Side-chain requirements for a minibinder against a type 1 fimbrial protein

A groove between two β-strands poses a double chemical problem: the backbone along its edges needs hydrogen-bond partners, while its nonpolar floor needs shelter from water. The target considered here, a type 1 fimbrial protein from Enterobacteriaceae, presents such a groove, bordered by a threonine-rich surface. The binder is a 63-residue miniprotein with one strand and two helices. None of its variants has been made or assayed, and all structures and outcomes are computed predictions.

Target sequence: MRNQMNNCMKLLAIAVLSTAGMSAASAATQGTLTITGNVVDQTCEVDASQLTRTVDLGDITQGAIMAAAQNASVTSKPLTFDVTKCPASTTGVGIKFEYTTDATNTQYLENTGNGKGVLLGITDDTDTLVTPGNVVNAANLNGGNATVNAKVQAYRTAAADADVTAGNIASTATVTVVMN

Starting binder sequence: SIAIFPLDENAKSEKEAKEDYEAQKKEMKDFFKNSDDYDEEGEKKSLKQLKRFYEKILEKFNQ

Structure prediction before any mutation:
Amino acid sequence: MRNQMNNCMKLLAIAVLSTAGMSAASAATQGTLTITGNVVDQTCEVDASQLTRTVDLGDITQGAIMAAAQNASVTSKPLTFDVTKCPASTTGVGIKFEYTTDATNTQYLENTGNGKGVLLGITDDTDTLVTPGNVVNAANLNGGNATVNAKVQAYRTAAADADVTAGNIASTATVTVVMN
Amino acid sequence: SIAIFPLDENAKSEKEAKEDYEAQKKEMKDFFKNSDDYDEEGEKKSLKQLKRFYEKILEKFNQ
């Protein structure tokens, strides 16, 4: 059934297109030019080493975590993307982030390590959290070049100091260059 | 220790996606092995999550 439906669609489409196309193709001296659409498949570029870059925030002492308020950032590192070769028609460029959230604190990335009381978040350079599927935009697109300034930040999630345990915090995300 | 391991969702080829995945897998293994207390279950869980993201990226080359 699926193959017969596809064949019927192909036959109908081919018949209609062939009739219209043959009329146009037979008029070569009538100015039927194959307009060479050289679609330059040019998109904004970010070097692959920036897109797969591991960001190591180092160690945080339990004391530093316990001194912070719940949901306060306790450390951060820049996550900067250098964008080049944007087409002249580009009006905006950014990096879209996708990740699995923590089951309870859905503003933060899931931790797959054994540390407790701290989770990672992704922000723009104003410290605004970026939820999954959302974009950090470049503010300075000029001449096909821009910089996307994101951050990876560690946040105290523990309500009580006793819920802070030593261990690793590890999270994974995907990143995508997106254009206007 | 605290780290994030990104993958490029728009890798330009299946080969590039695999190279990215293998590099991040190595980084992730080194991250866990360099910790004071080796978190074997956390490493397995982290590698499984990384592989899931990699497999989703591969789906666009099979379509």

In the starting model, the binder's strand, Ile2 to Asp8, pairs with target Val55 to Gly58 on one side and target Ile169 to Val175 on the other. The helices rest on the neighbouring surface. Each round applies an edit to the parent, meaning the best binder so far, and is judged against it.

Round 1. Ala3→His enlarges a strand residue whose backbone hydrogen-bonds to target Ile169 and Ser171. The edit is predicted to be severely damaging, and the parent is kept. No reliable bound arrangement emerges, possibly because the imidazole ring cannot be accommodated while the strands stay paired.

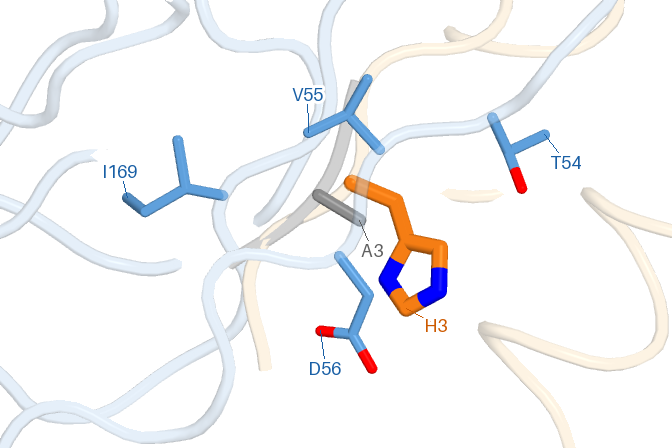
Ala3→His is shown near target Thr54, Val55, Asp56 and Ile169, with the old side chain gray, the new one orange and target residues blue. Throughout, dashed lines are the polar contacts of just the one model drawn; the text goes by what most predictions agree on, which may be fewer bonds.

Round 2. Ile2→Phe alters a strand residue that pairs with target Leu57 and Gly58 and nestles among target Leu57, Ile60, Leu120 and Ile169. The variant is less likely to bind, by the model, and is set aside. Its placement on the target is uncertain. Since phenylalanine is also hydrophobic, the difficulty may lie in the size and shape of its ring.

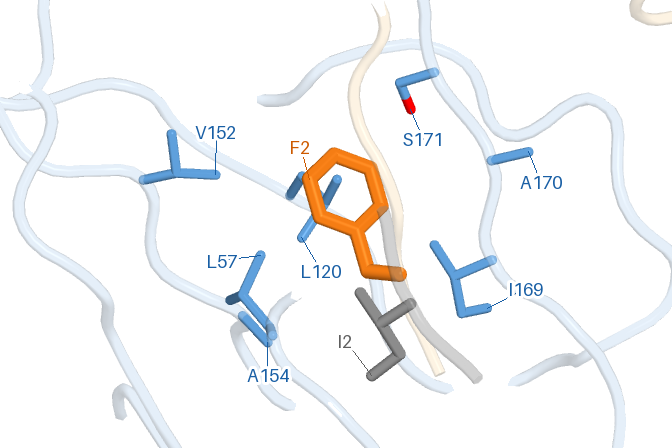
Ile2→Phe is superimposed on the parent's pose, among target Leu57, Leu120, Val152 and Ile169.

Round 3. Lys12→His changes a loop residue that only grazes target Glu45. Predicted affinity is essentially unchanged, so the parent stands. His12 finds no consistent partner, and binder Gln49 no longer rests against target Thr112. Position 12 appears peripheral to the interface.

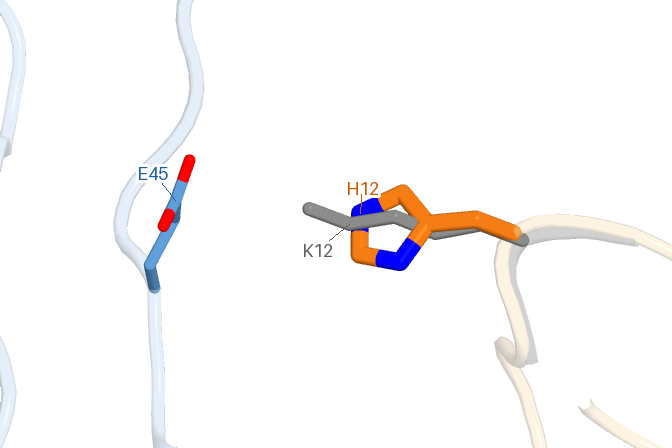
Lys12→His is shown with target Glu45.

Round 4. Phe53→Gln replaces a ring on the second helix that covers target Thr172, Ala173 and Thr174. The edit is expected to reduce affinity sharply and is discarded. The model cannot settle on a complex, which suggests that a flexible polar amide is a poor substitute for a broad nonpolar face over this target strand.

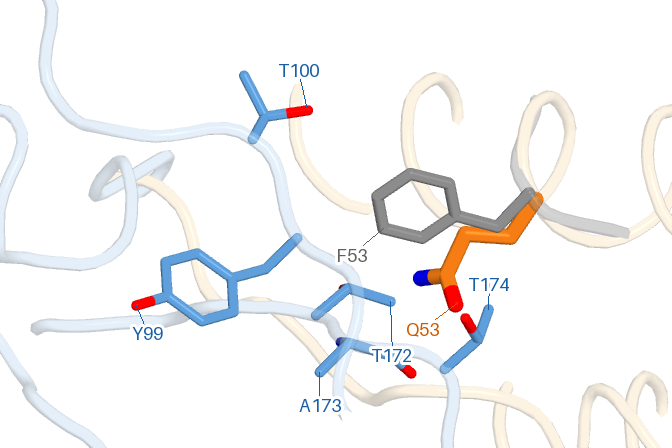
Phe53→Gln is overlaid on the parent's pose, beside target Tyr99, Thr172, Ala173 and Thr174.

Round 5. Asp8→Ser changes the end of the binder's strand, which leans on target Leu51. The modelled interface improves greatly, and this variant becomes the parent. Ser8 keeps the same contact, while binder Glu9 now packs against target Thr174 and Thr176, and binder Asn10 against target Val177. Glu9 gives up its hydrogen bond to Thr176, and binder Ile4 loses touch with target Leu109. A smaller, uncharged residue probably lets the following loop settle closer to the target.

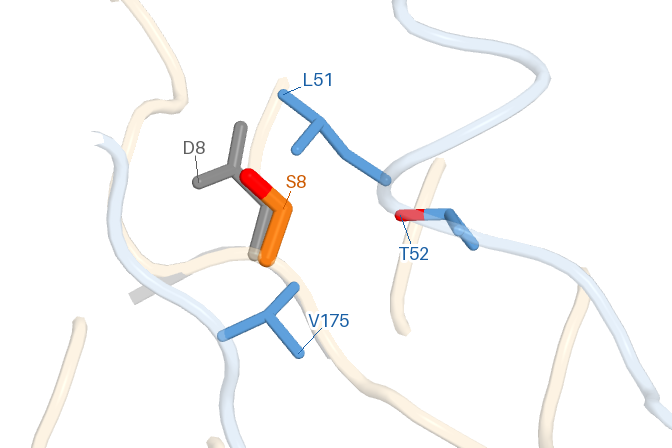
Asp8→Ser is shown with target Leu51, Thr52 and Val175.

Round 6. Ile2→Arg puts a charged side chain where isoleucine meets target Leu57, Ile60, Leu120 and Ile169. The result is expected to be a weaker binder and is not retained. Arg2 preserves the backbone pairing and most of the packing, but not that against Leu57, and binder Phe53 loses a contact with target Tyr99. Arginine's methylene chain may partly imitate isoleucine, while its guanidinium suits a nonpolar pocket poorly.

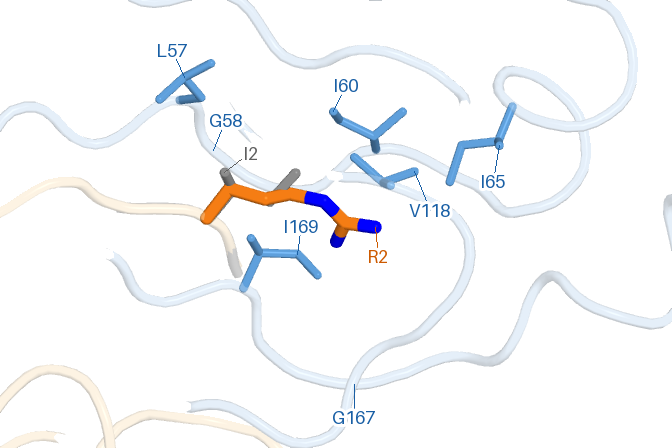
Ile2→Arg is shown among target Leu57, Gly58, Ile60 and Ile169.

Round 7. Ile4→His replaces a strand residue that pairs with target Val55 and fits against target Val55, Ile122 and Val152. The modelled interface deteriorates markedly, and isoleucine stays. His4 lies against target Thr172 instead, and binder Ser1 loses hydrogen bonds to target Asp59, Asn168 and Ile169. New bonds from binder Glu9 and Glu27, to target Thr176 and Thr54 respectively, do not compensate. The polar ring seems to abandon the hydrophobic floor and loosen the start of the strand.

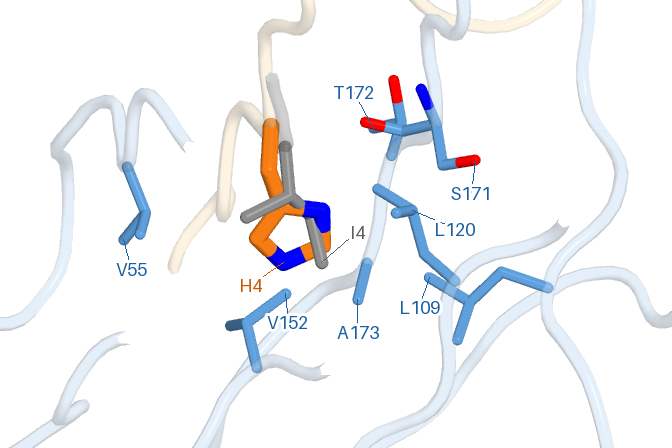
Ile4→His is shown with target Val55, Leu109, Val152 and Thr172.

Round 8. Ser8→Ala removes the hydroxyl from the residue beside target Leu51. This is expected to reduce affinity, so serine is kept. Ala8 still touches Leu51, but binder Glu9 trades its hydrogen bond to target Thr174 for one to target Thr176 and stops packing against either. Being small and neutral is apparently not enough here, and the hydroxyl may help to position the adjoining loop.

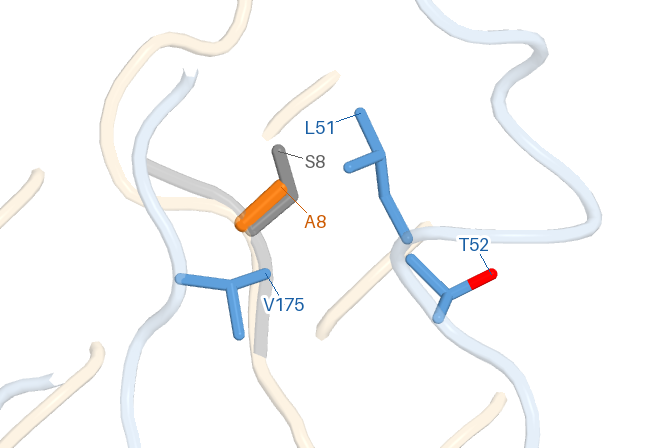
Ser8→Ala is shown beside target Leu51, Thr52 and Val175.

Round 9. Glu9→Tyr alters a loop residue that hydrogen-bonds to target Thr174, lies against it and target Thr176, and pairs with the backbone of target Val175. The edit is predicted to be damaging and is dropped. Tyr9 keeps the Val175 and Thr176 contacts but loses Thr174, although binder Gln49 and Phe53 gain packing against target Thr172 and Ala173, respectively. A bulky ring may be less able to engage the threonine hydroxyls.

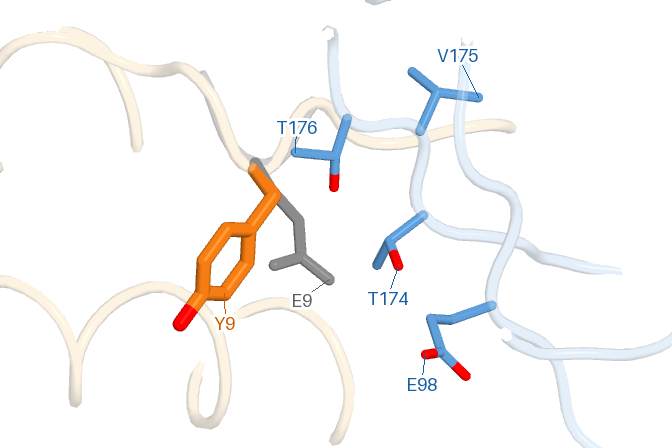
Glu9→Tyr is shown with target Glu98, Thr174, Val175 and Thr176.

Round 10. Ala3→Arg lengthens a residue that meets target Ile169 and Ser171 through its backbone alone. By the model, the variant is less likely to bind, and the parent remains. Arg3 stays paired, touches target Thr54 and Asp56, and forms a salt bridge with the latter, but binder Gln24 loses its hydrogen bond to Thr54. Crowding plausibly costs more than the charge pair returns.

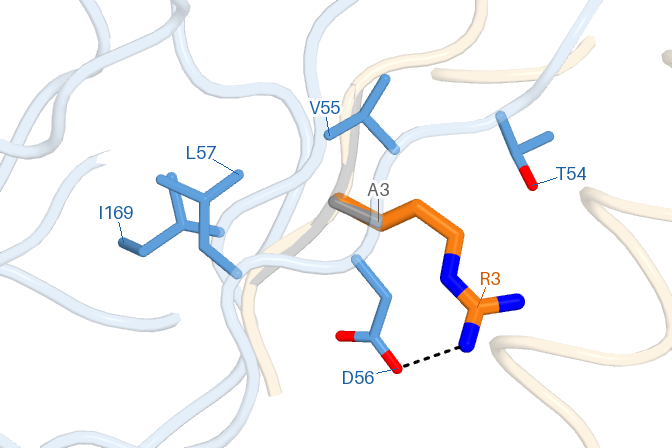
Ala3→Arg is shown near target Thr54, Asp56 and Ile169.

Round 11. Ala23→Lys extends a residue on the first helix that has no persistent contact with the target. The edit is expected to enhance affinity and joins Ser8 in the parent. Lys23 hydrogen-bonds to the backbone of target Thr52, and binder Glu27 gains a bond to target Thr54. The longer side chain probably helps to tether the helix to the rim of the groove.

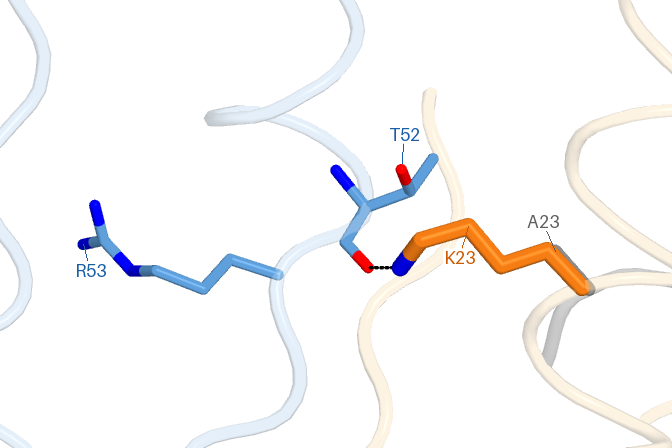
Ala23→Lys is shown with target Thr52 and Arg53.

Round 12. Ser46→His replaces a residue on the second helix that hydrogen-bonds to target Thr112. The variant is expected to be a far weaker binder and goes no further. No dependable binding geometry is obtained. The helix may approach this target loop so closely that a hydroxyl fits where a ring cannot.

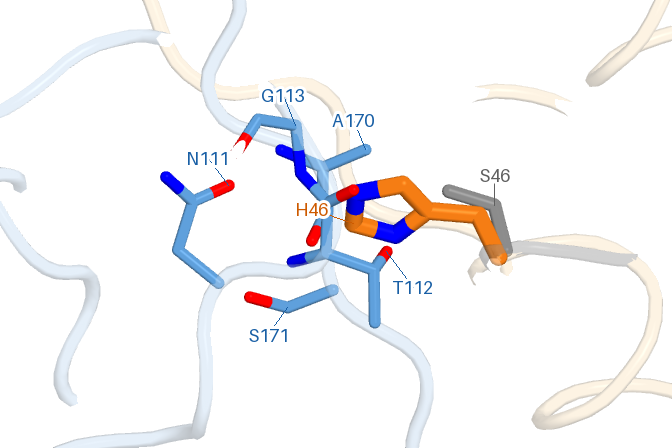
Ser46→His is superimposed on the parent's pose, near target Asn111, Thr112, Gly113 and Ala170.

Round 13. Lys23→Phe removes the amine that bonds to the backbone of target Thr52. The edit is predicted to be tolerated but brings no clear gain, so lysine stays. Phe23 lies against target Thr52 and Arg53, and binder Gln24 packs against Thr52 while shifting its hydrogen bond from that residue's backbone to Arg53's. Binder Pro6 loses its contact with Arg53, and binder Glu27 its bond to target Thr54. Packing seems able to replace hydrogen bonding at this rim.

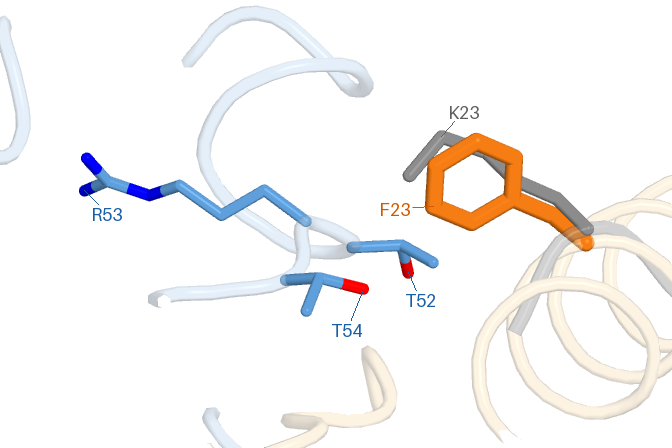
Lys23→Phe is shown beside target Thr52, Arg53 and Thr54.

Round 14. Phe32→Val shortens a residue on the first helix that covers target Ala170. The modelled interface deteriorates severely, and the edit is discarded. Val32 merely brushes target Asn168, and a new bond from binder Gln49 to the backbone of target Thr172 does not offset the loss. Because alanine projects so little from the target, the binder probably has to supply the bulk.

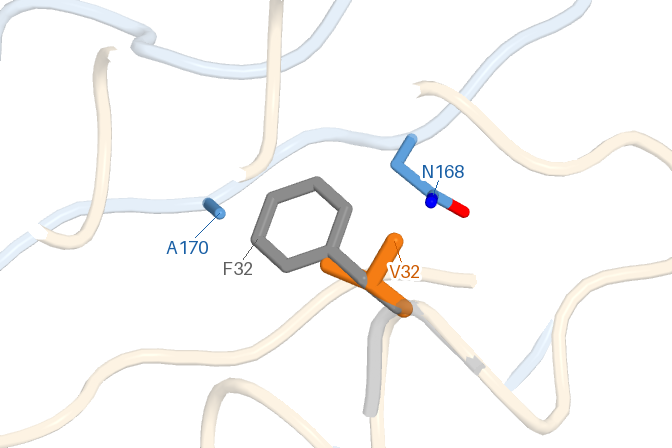
Phe32→Val is shown with target Asn168 and Ala170.

Round 15. Leu7→Ile moves the branch point of a strand residue paired with target Ala173 and Val175. The variant is about as likely to bind, by the model, and the parent is kept. Ile7 remains paired and reaches target Thr174. Binder Ile4 gains packing against target Ser171, binder Ser8 bonds to target Thr52, and binder Pro6 exchanges packing for a backbone bond with target Arg53. Binder Gln24, however, loses its bonds to target Thr52 and Thr54, so gains and losses may cancel.

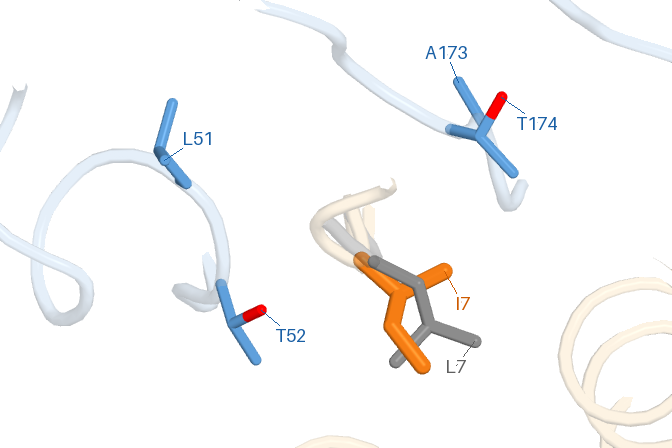
Leu7→Ile is shown among target Leu51, Thr52, Ala173 and Thr174.

Round 16. Ala3→Leu adds nonpolar bulk to the strand residue paired with target Ile169 and Ser171. The edit is expected to reduce affinity greatly, and alanine remains. Leu3 keeps the pairing and touches target Thr54 and Asp56, but binder Ser1 loses its bond to target Asn168 and binder Glu9 its packing against target Val175. Since histidine, arginine and leucine all fare poorly here, size is the likeliest common cause.

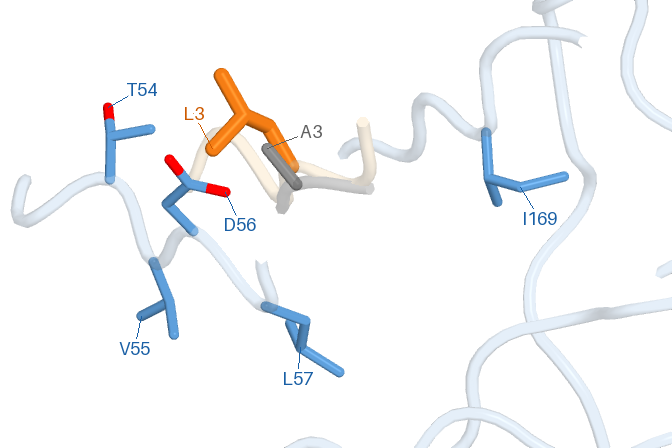
Ala3→Leu is shown beside target Thr54, Asp56 and Ile169.

Round 17. Glu9→Asn shortens and neutralizes the residue lying along target Thr174, Val175 and Thr176. The modelled interface holds about level, leaving the parent in place. Asn9 keeps the backbone pairing with Val175, and its side chain leaves Thr174 but hydrogen-bonds to Thr176 and rests against it. A bond to either threonine may suffice, with no need for a negative charge.

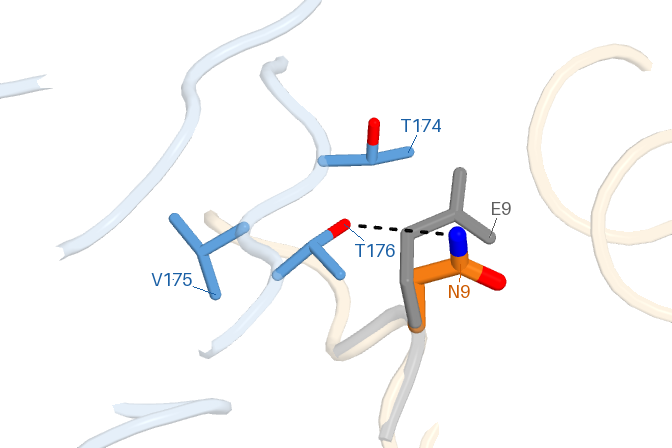
Glu9→Asn is shown with target Thr174, Val175 and Thr176.

Round 18. Pro6→Leu replaces a mid-strand residue that rests against target Arg53. The edit is predicted to be highly advantageous and is carried forward. Leu6 pairs with the backbone of Arg53 and packs against both it and target Val175. Binder Phe5 gains pairing with target Ala173, and the backbone of binder Ser8 bonds to target Leu51 and Thr52. On the binder's other contact surfaces, Gln24, Asp39 and Gln49 each lose an interaction, with target Thr52, Asn114 and Thr112 respectively. Proline lacks an amide hydrogen and constrains the backbone, so leucine probably allows more regular pairing while also filling the groove.

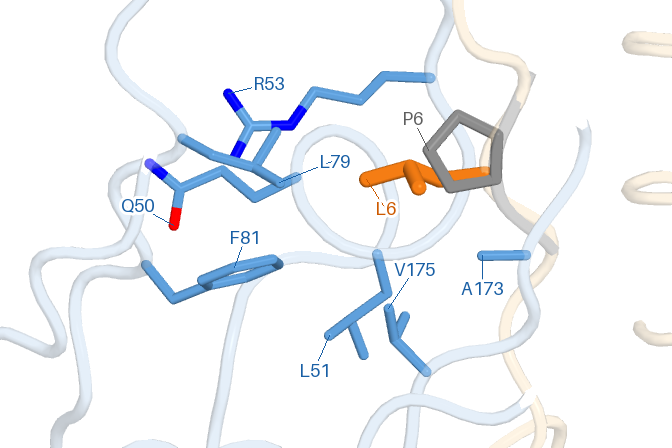
Pro6→Leu is shown among target Leu51, Arg53, Leu79, Phe81 and Val175.

The best design of the series carries Pro6→Leu + Asp8→Ser + Ala23→Lys. Its interface is modelled with confidence, and it is expected to be a much stronger binder than the starting design.

Final binder sequence: SIAIFLLSENAKSEKEAKEDYEKQKKEMKDFFKNSDDYDEEGEKKSLKQLKRFYEKILEKFNQ

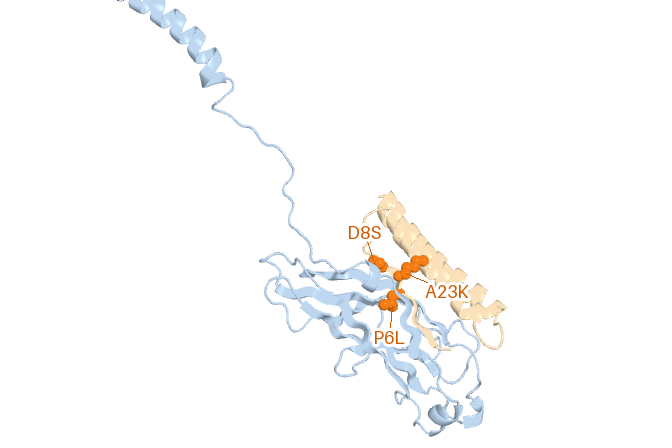
The whole final complex is shown with the target pale blue, the binder pale orange and the side chains that differ from the start as orange spheres.

For this target, the predictions favor a binder strand that pairs with both edges of the groove and carries aliphatic side chains at alternating positions: Ile2, Ile4 and Leu6. Binder position 3 is best kept as small as alanine, and position 8 does better with serine than with aspartate or alanine. Position 7 accepts leucine or isoleucine, while position 9 suits a polar residue, glutamate or asparagine, that can bond to a target threonine.

On the binder's helices, the predictions favor Phe32 over target Ala170, Phe53 over target Thr172 and Thr174, and the compact Ser46 against target Thr112. Binder position 23 benefits from a side chain long enough to reach target Thr52, whether lysine or phenylalanine. The models argue against proline within the strand, a bulky ring or charge at position 2, a polar ring at position 4, added bulk at positions 3 and 46, tyrosine at position 9, and smaller replacements for Phe32 or Phe53.